# Designing a Minibinder Against a DUF6950 Domain Protein

The target was a DUF6950 domain-containing protein from *Micavibrio aeruginosavorus*. The binder was a 64-residue, three-helix minibinder. Every structure and every binding outcome below was computed, not measured in a laboratory.

Target sequence: MIHKLKNWPGAFASALSHAQSKPFIWGENDCCLFACNCILAITGVDLARTFRGYNTANEATAHIAGYGGLYELVSAICREHGMPEIPPRQARRGDPVLFEGGFGLTLGICVGDKIVAPGRNSLSSYGILKGLHAWRIE

Starting design: SLEEFLDAFREAVKNLSREELERLYEIAREAYRAVKESDSGDREELAILYAMSSVIGQLLFERQ

Folding the sequences together gives this model.
Amino acid sequence: MIHKLKNWPGAFASALSHAQSKPFIWGENDCCLFACNCILAITGVDLARTFRGYNTANEATAHIAGYGGLYELVSAICREHGMPEIPPRQARRGDPVLFEGGFGLTLGICVGDKIVAPGRNSLSSYGILKGLHAWRIE
Amino acid sequence: SLEEFLDAFREAVKNLSREELERLYEIAREAYRAVKESDSGDREELAILYAMSSVIGQLLFERQ
């Protein structure tokens, strides 16, 4: 069962700060890896361990497609780690949230009243009400 | 392979206008949804339609 570490607020803040200084790069700082890097900082568990190592958008897309879509991939991984699906309005700081970005379904992380995910050159934020699905980290 | 198909698909559509990509995006998303909700459950068709819609979304994202 995955759970937050004792110093998770500082670790989460450091992960956000690190991602803010990075451009969007498939296989390094994309929406899925950003979210997993935040969760790794919060919990010590790397949810991306089975799919890290890709270098292109098409590699990432093919992997997600194998699950039938991003919701199916995220739901499967969260279920495996004991992260129950919750209403997005109940998400707390550090919880992953799936939302409809400008150009497709996107994974981000709740920071309170907003969801953050990588934009092209910095993190972008969205109101929590844009959330479609969320998962709880205890 | 799906990756080889996606390479070819991306090349075929990369020079479409923003408006053309937006229309194609909506068509691909509607097709994906229809297959996802069908009783047949064809996983290969679903994967292809998801991947096509995703590639179009990526091209639109890159154009911002």

The starting design laid all three helices against the target. In helix 1, Leu2 and Leu6 packed on target Ala62, Asn58 and Thr61, while Asp7 and Arg10 hydrogen-bonded to target Asn58. Glu3 sat close to target Glu59, a residue of like charge. In helix 2, Tyr25 and Tyr32 reached backbone groups of target Phe103, Gly104 and Gly68, and Arg29 and Lys36 formed salt bridges with target Glu100 and Glu72. In helix 3, Ala47 and Tyr50 covered the target's Ile64–Ala65 stretch, Gln58 met Trp26 and Thr61, and Leu60 and Phe61 packed on Phe103. This was the first baseline. Each mutant was compared with the best design so far.

## 1. Positions 3, 6 and 25

The first mutant carried Glu3Pro, Leu6Arg and Tyr25Met. It should bind the target far less avidly than the baseline, by prediction, so the baseline stood. Glu3 and Leu6 had packed around target Asn58, and Tyr25 had hydrogen-bonded to the backbone of Phe103 and Gly104. The mutant's modelled placement was too uncertain to compare contacts. Proline's poor fit within helices may have contributed, but the three changes cannot be separated.

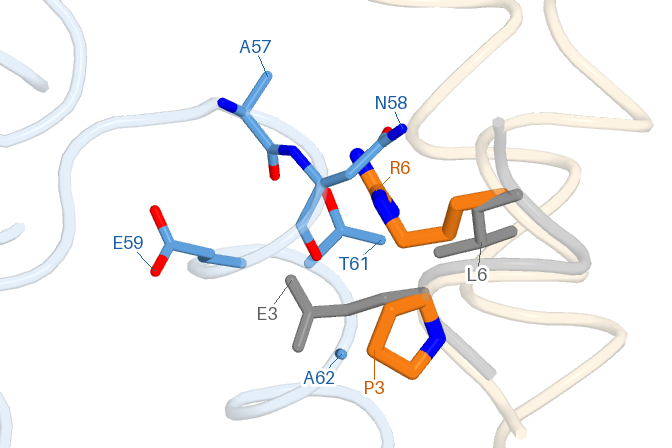
Glu3Pro and Leu6Arg laid onto the earlier design's pose, near target Asn58, Glu59 and Ala62, with old side chains gray, new ones orange and target residues blue. Only one of the repeated predictions is pictured each time, with dashes for its possible hydrogen bonds; the text follows the consensus of the predictions, so the two can differ.

## 2. Positions 36, 47 and 62

The next mutant combined Lys36Val, Ala47Phe and Glu62Ala. With these in place, predicted binding was much weaker than for the baseline, which was kept. Lys36 had paired with target Glu72, Ala47 had packed on Ala65, and the backbone of Glu62 had hydrogen-bonded to Arg120. No reliable new contacts could be read from the model. Valine cannot replace lysine's charge, which is one plausible part of the loss.

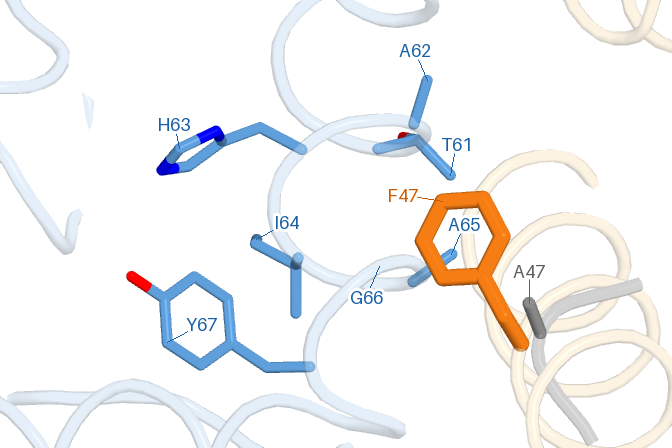
Ala47Phe laid onto the earlier design's pose, near target Ile64, Ala65 and Gly66.

## 3. Position 58

Here a single change, Gln58Tyr, was made in helix 3. The mutant was predicted to underperform the baseline by a wide margin, and was dropped. Gln58 had packed on target Trp26 and hydrogen-bonded to Thr61. Tyr58 kept both contacts and added Ala57, but Arg10 lost its hydrogen bond to Asn58. That one loss hardly accounts for so large a drop; the contacts leave it mostly unexplained.

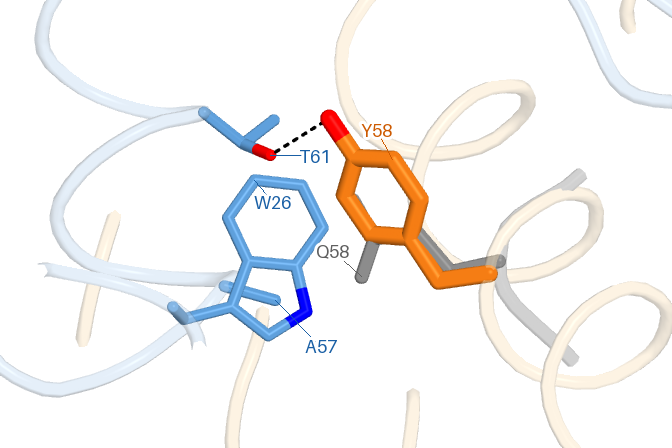
Gln58Tyr beside target Trp26, Ala57 and Thr61.

## 4. Positions 36, 47 and 61

This mutant joined Lys36Gln, Ala47Val and Phe61Ser. The takeaway was that predicted binding deteriorated badly, and the baseline did not move. Gln36 lost the salt bridge to target Glu72, Val47 still packed on Ala65, and Ser61 had little left of Phe61's packing on Phe24, Phe103 and Arg120. Tyr25 and Arg29 also lost their polar contacts, despite new hydrogen bonds from Arg43 and Tyr50. Serine's small, polar side chain probably suited this aromatic patch poorly, though the changes came together.

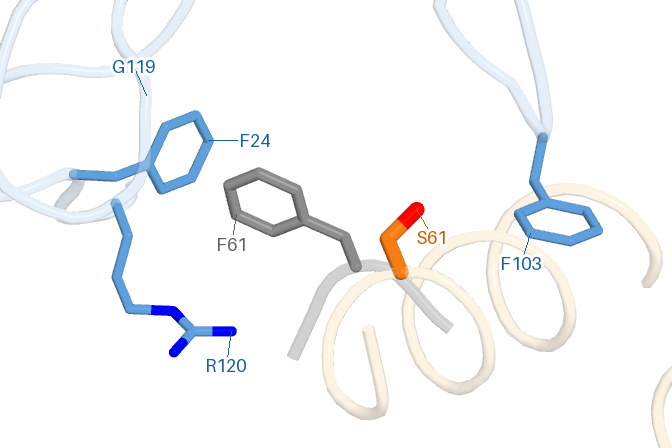
Phe61Ser beside target Phe24, Phe103 and Arg120.

## 5. Position 2

Leu2Lys was tested alone, near the start of helix 1. The mutant should bind far less avidly than the baseline, according to the prediction, and was set aside. Leu2 had packed on target Ala62; Lys2 kept only a trace of that contact. A charged side chain is likely a poor substitute for a greasy one against alanine.

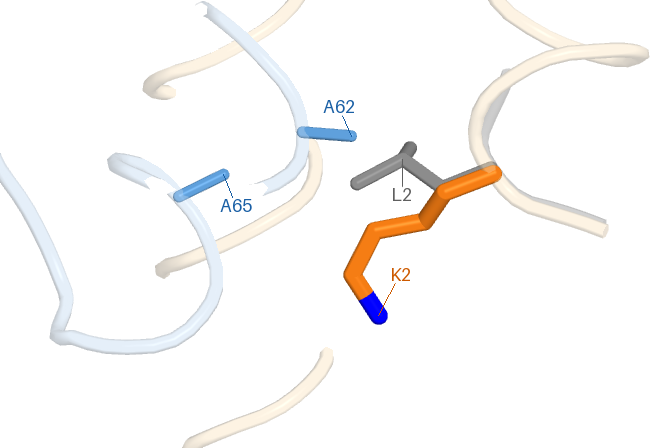
Leu2Lys beside target Ala62 and Ala65.

## 6. Positions 10, 58 and 61

Three changes arrived together: Arg10Gln, Gln58His and Phe61Trp. With them in place, predicted binding was stronger than for the baseline, and this mutant became the new baseline. Gln10 kept the hydrogen bond to target Asn58. His58 kept the packing on Trp26 but gave up the hydrogen bond to Thr61. Trp61 held Phe61's contacts with Phe24, Phe103 and Arg120, and its backbone now hydrogen-bonded to Arg120. Trp61's large aromatic surface may have helped, but no single change can claim the gain.

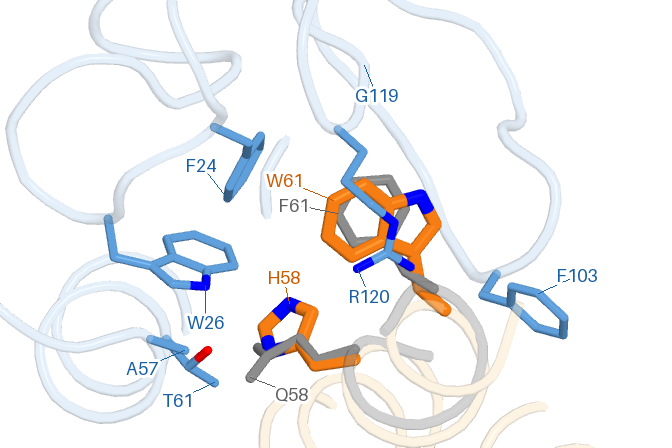
Phe61Trp and Gln58His near target Trp26, Phe103 and Arg120.

## 7. Position 58 again

His58Tyr put tyrosine at this position in the new baseline. The mutant was predicted to underperform that baseline, which was retained. His58 had packed on target Trp26; Tyr58 did so too, while adding a hydrogen bond to Trp26 and packing on Ala57. More contacts did not mean better predicted binding, and the contact list does not say why.

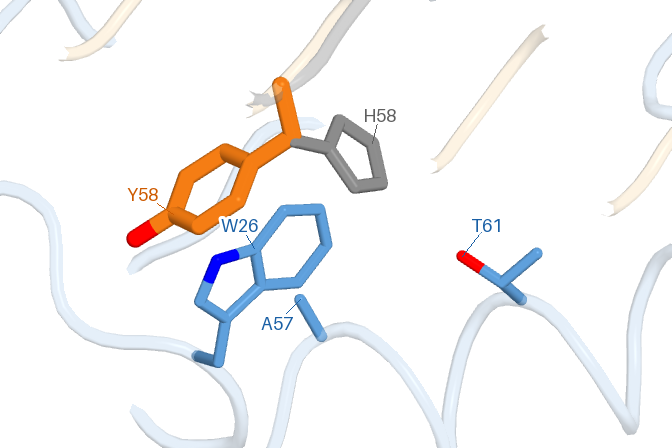
His58Tyr beside target Trp26, Ala57 and Thr61.

## 8. Positions 2, 25 and 43

This mutant carried Leu2Ile, Tyr25Leu and Arg43Tyr. The takeaway was a large predicted loss of binding, so nothing was carried forward. Ile2 still packed on target Ala62. Leu25, however, lost the hydrogen bonds to the backbone of Phe103 and Gly104 and most of the packing on Phe103, and Tyr43 lost Arg43's bond to the Gly66 backbone. Leucine has no polar side-chain group to replace tyrosine's hydroxyl, a likely contributor within the trio.

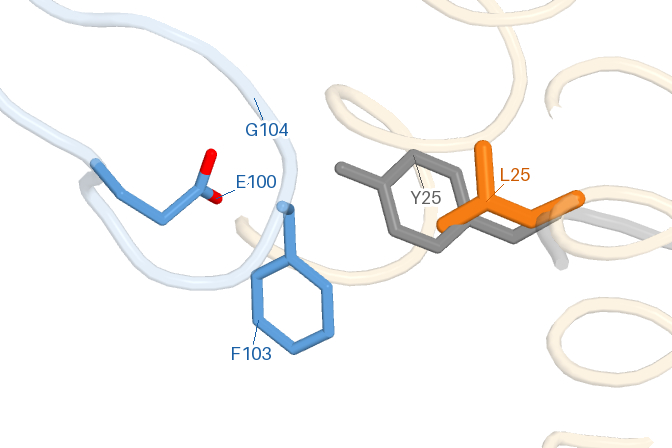
Tyr25Leu beside target Glu100, Phe103 and Gly104.

## 9. Position 6

Leu6Phe was a lone change in helix 1. The mutant should bind much less avidly than the baseline, the prediction said, and the baseline remained. Leu6 had packed on target Asn58, Thr61 and Ala62; Phe6 kept the first two and lost Ala62. New contacts from Ser54 to Thr61 and from Trp61 to Gly119 did not compensate. The larger aromatic ring was perhaps too bulky here.

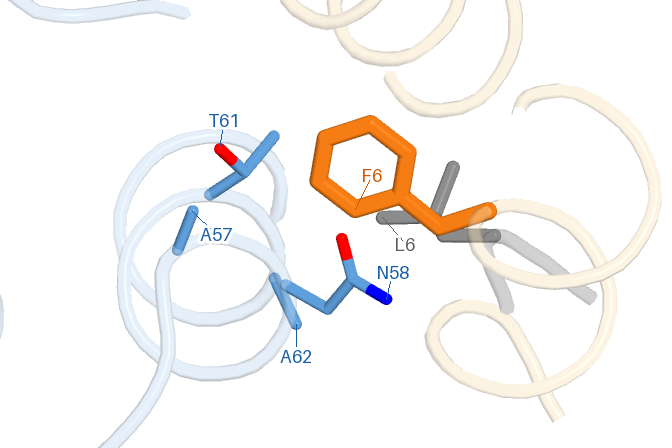
Leu6Phe beside target Asn58, Thr61 and Ala62.

## 10. Positions 32, 55 and 62

The changes were Tyr32Glu, Val55Ala and Glu62Leu. With all three in place, predicted binding was far weaker than for the baseline, which stayed. Tyr32 had hydrogen-bonded to the backbone of target Gly68; Glu32 made no lasting contact. Val55 had offered only a slight touch on Asn58, which Ala55 lost. Leu62 lost the backbone hydrogen bond to Arg120. Glu32 also brought negative charge to a region containing target Glu72, possibly a handicap, though the effects are not separable.

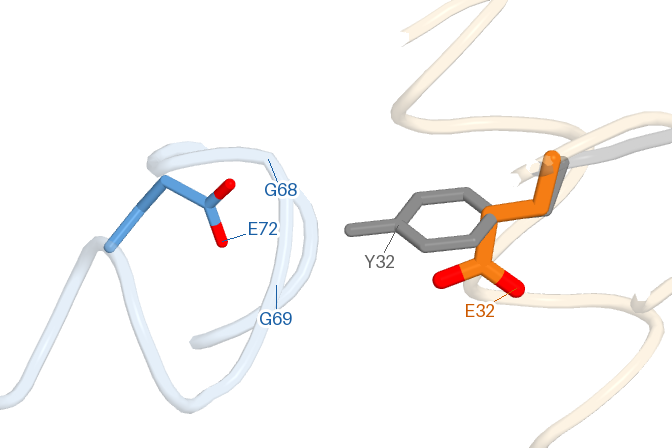
Tyr32Glu beside target Gly68, Gly69 and Glu72.

## 11. Positions 29, 46 and 50

This mutant had Arg29Lys, Leu46His and Tyr50Gly. It was predicted to underperform the baseline heavily and was rejected. Lys29 lost the salt bridge to target Glu100, His46 lost most of Leu46's packing on Gly68, and Gly50 lost all of Tyr50's packing on Ile64, Ala65 and Gly69. Glycine has no side chain to cover that surface, which probably mattered, but the other two changes may have contributed.

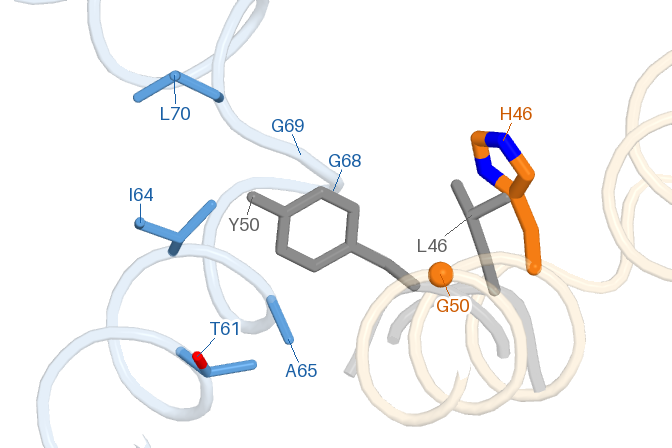
Tyr50Gly and Leu46His near target Ile64, Ala65 and Gly68.

## 12. Positions 29, 43 and 60

Arg29Lys returned, now with Arg43Met and Leu60Phe. The takeaway was that predicted binding deteriorated, and the baseline was unchanged. Lys29 again lost target Glu100, even though lysine keeps the positive charge. Met43 exchanged a hydrogen bond to the Gly66 backbone for faint contacts, while Phe60 still packed on Phe103. The loss of polar contacts at 29 and 43 is a reasonable, unisolated explanation.

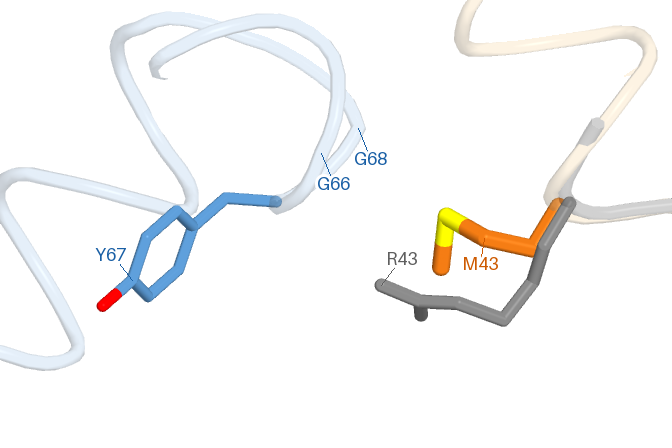
Arg43Met beside target Gly66, Tyr67 and Gly68.

## 13. Position 3

Glu3Leu was made alone in helix 1. The mutant should bind more avidly than the baseline, by prediction, and it became the new baseline. Glu3 had packed on target Asn58 and Glu59 with its charge close to that of Glu59. Leu3 kept both packing contacts without the charge, and His58 gained packing on Ala57. Relief of like-charge repulsion is the likeliest reason.

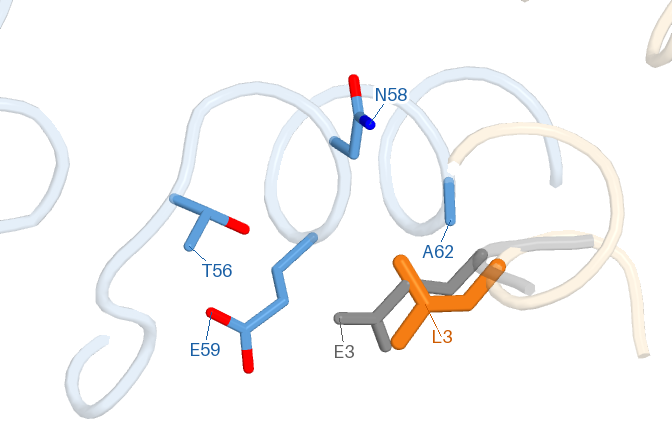
Glu3Leu beside target Asn58, Glu59 and Ala62.

## 14. Positions 7, 25 and 55

The next mutant combined Asp7Asn, Tyr25Glu and Val55Trp. With these in place, predicted binding was far weaker than for the baseline, which was kept. Asp7 had hydrogen-bonded to target Asn58, Tyr25 had engaged Phe103 and Gly104, and Val55 had contributed little. The model gave no dependable placement, so the cause stays open. Charged glutamate is a doubtful replacement for tyrosine's packing on Phe103.

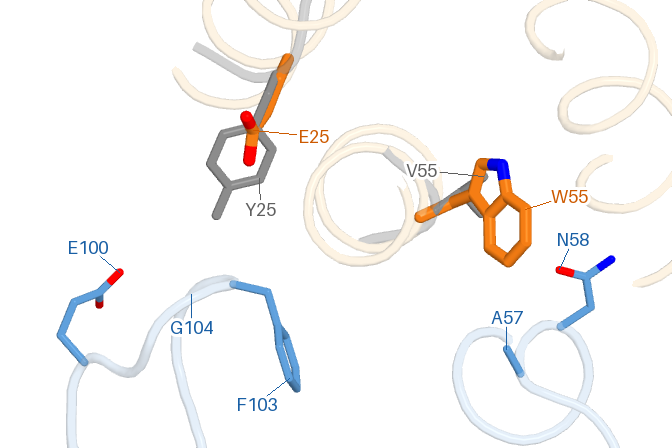
Tyr25Glu and Val55Trp near target Asn58, Phe103 and Gly104.

## 15. Positions 6, 50 and 63

Leu6Phe reappeared, with Tyr50Val and Arg63Glu. This mutant was predicted to underperform the baseline by far, and was discarded. Leu6 and Tyr50 had both packed on the target, while Arg63 had made only marginal contact with Arg120. The new pose was not trustworthy enough to interpret. Leu6Phe had already done badly alone, so it may account for part of the loss.

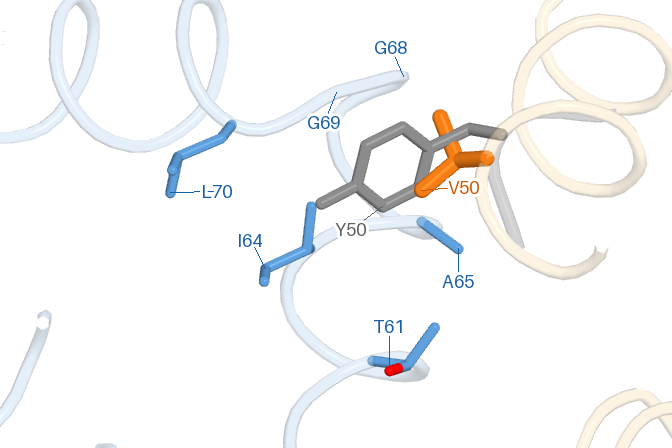
Tyr50Val beside target Ile64, Ala65 and Gly69.

## 16. Positions 50, 57 and 60

Tyr50Val was tried again, this time with Gly57Tyr and Leu60Val. The takeaway was another large predicted drop in binding, and the baseline held its place. Tyr50 had covered target Ile64, Ala65 and Gly69; Leu60 had packed on Phe103, with Gly57 only grazing it. Again the modelled placement was unreliable. Valine's smaller side chain offers less surface than tyrosine's, a possible factor.

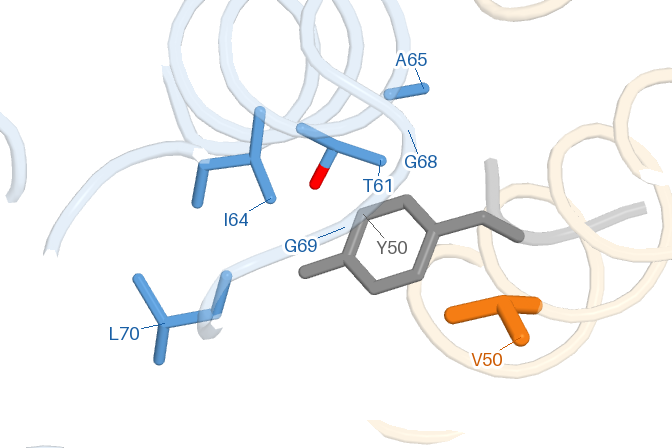
Tyr50Val beside target Ile64, Ala65 and Gly69, in the mutant that also carried changes at 57 and 60.

## 17. Position 3 again

Leu3Ile swapped one greasy side chain for another. The mutant should bind about as avidly as the baseline, the prediction indicated, so the baseline was not replaced. Leu3 had packed on target Asn58 and Glu59; Ile3 packed on Glu59 and Ala62. Leu6 lost Ala62 and His58 lost Ala57. The similar size and greasiness of the two residues probably explain the near tie.

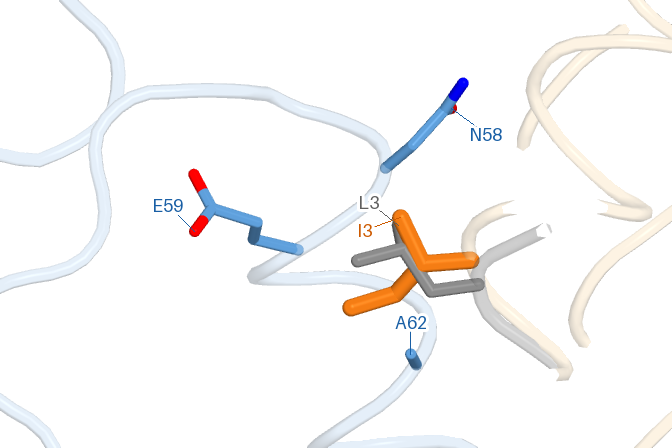
Leu3Ile beside target Asn58, Glu59 and Ala62.

## 18. Position 6 again

Leu6Ala trimmed the side chain at position 6. With it in place, predicted binding was stronger than for the baseline, and the mutant took over as the new baseline. Ala6 kept packing on target Asn58 but gave up Thr61 and Ala62. Meanwhile Leu2 gained Ala65, and Ser54 gained a hydrogen bond to Thr61. A small residue may simply fit better here.

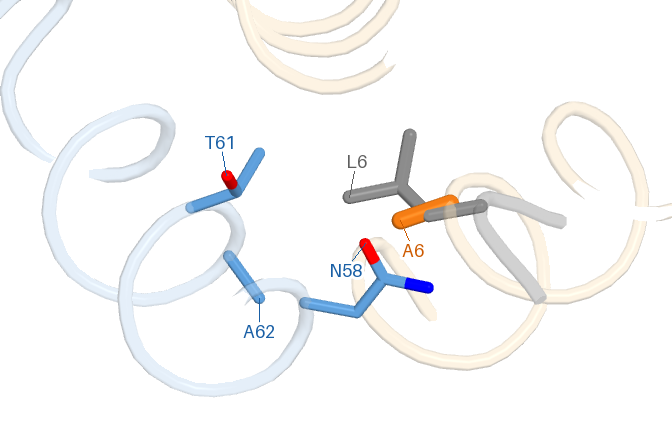
Leu6Ala beside target Asn58, Thr61 and Ala62.

## The final design and its lessons

The last mutant was the best overall, with predicted binding far stronger than the starting design's. It carried Glu3Leu, Leu6Ala, Arg10Gln, Gln58His and Phe61Trp.

Final design: SLLEFADAFQEAVKNLSREELERLYEIAREAYRAVKESDSGDREELAILYAMSSVIGHLLWERQ

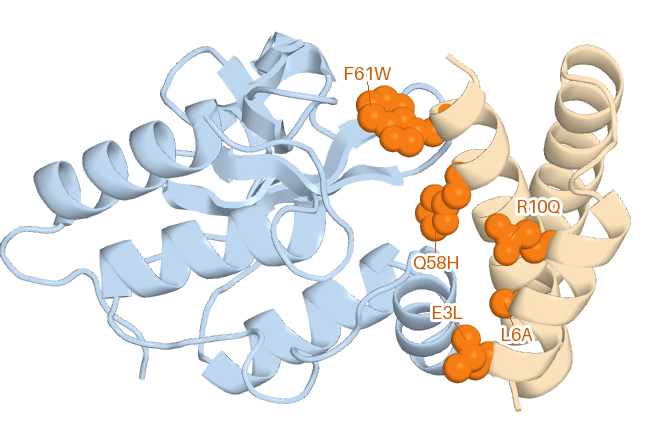
The whole final complex, with the target pale blue, the binder pale orange and the side chains that differ from the start shown as orange spheres.

For this target, the predictions favor a helix 1 that is greasy at its start and slim further along. Position 2 wants a greasy side chain against target Ala62, not lysine. Position 3 accepts leucine or isoleucine beside Glu59, and both are favored over glutamate. Position 6 favors alanine over leucine, and phenylalanine should be avoided. Asp7 and Gln10 both hydrogen-bond to Asn58, although neither was tested alone.

In helix 2, the safest course is to keep the polar contacts: Tyr25 with the backbone of Phe103 and Gly104, Arg29 with Glu100, Tyr32 with the Gly68 backbone, and Lys36 with Glu72. Every mutant that altered them fared worse, but always alongside other changes, so their individual weight is uncertain.

In helix 3, Tyr50 covers Ile64, Ala65 and Gly69, and its replacements with glycine or valine appeared only in losing combinations. The same caution applies to Arg43 and Leu46 near Gly66 and Gly68, and to small Ala47 beside Ala65. Position 58 favors histidine or glutamine over tyrosine, despite tyrosine's extra contacts. Position 61 seems to want a large aromatic residue near Phe103 and Arg120: tryptophan came in with a winning group, serine with a losing one.

The broader lesson is that counting contacts is not enough. The predictions favor matching charge, size and greasiness to each part of the surface, and testing changes singly when the cause matters.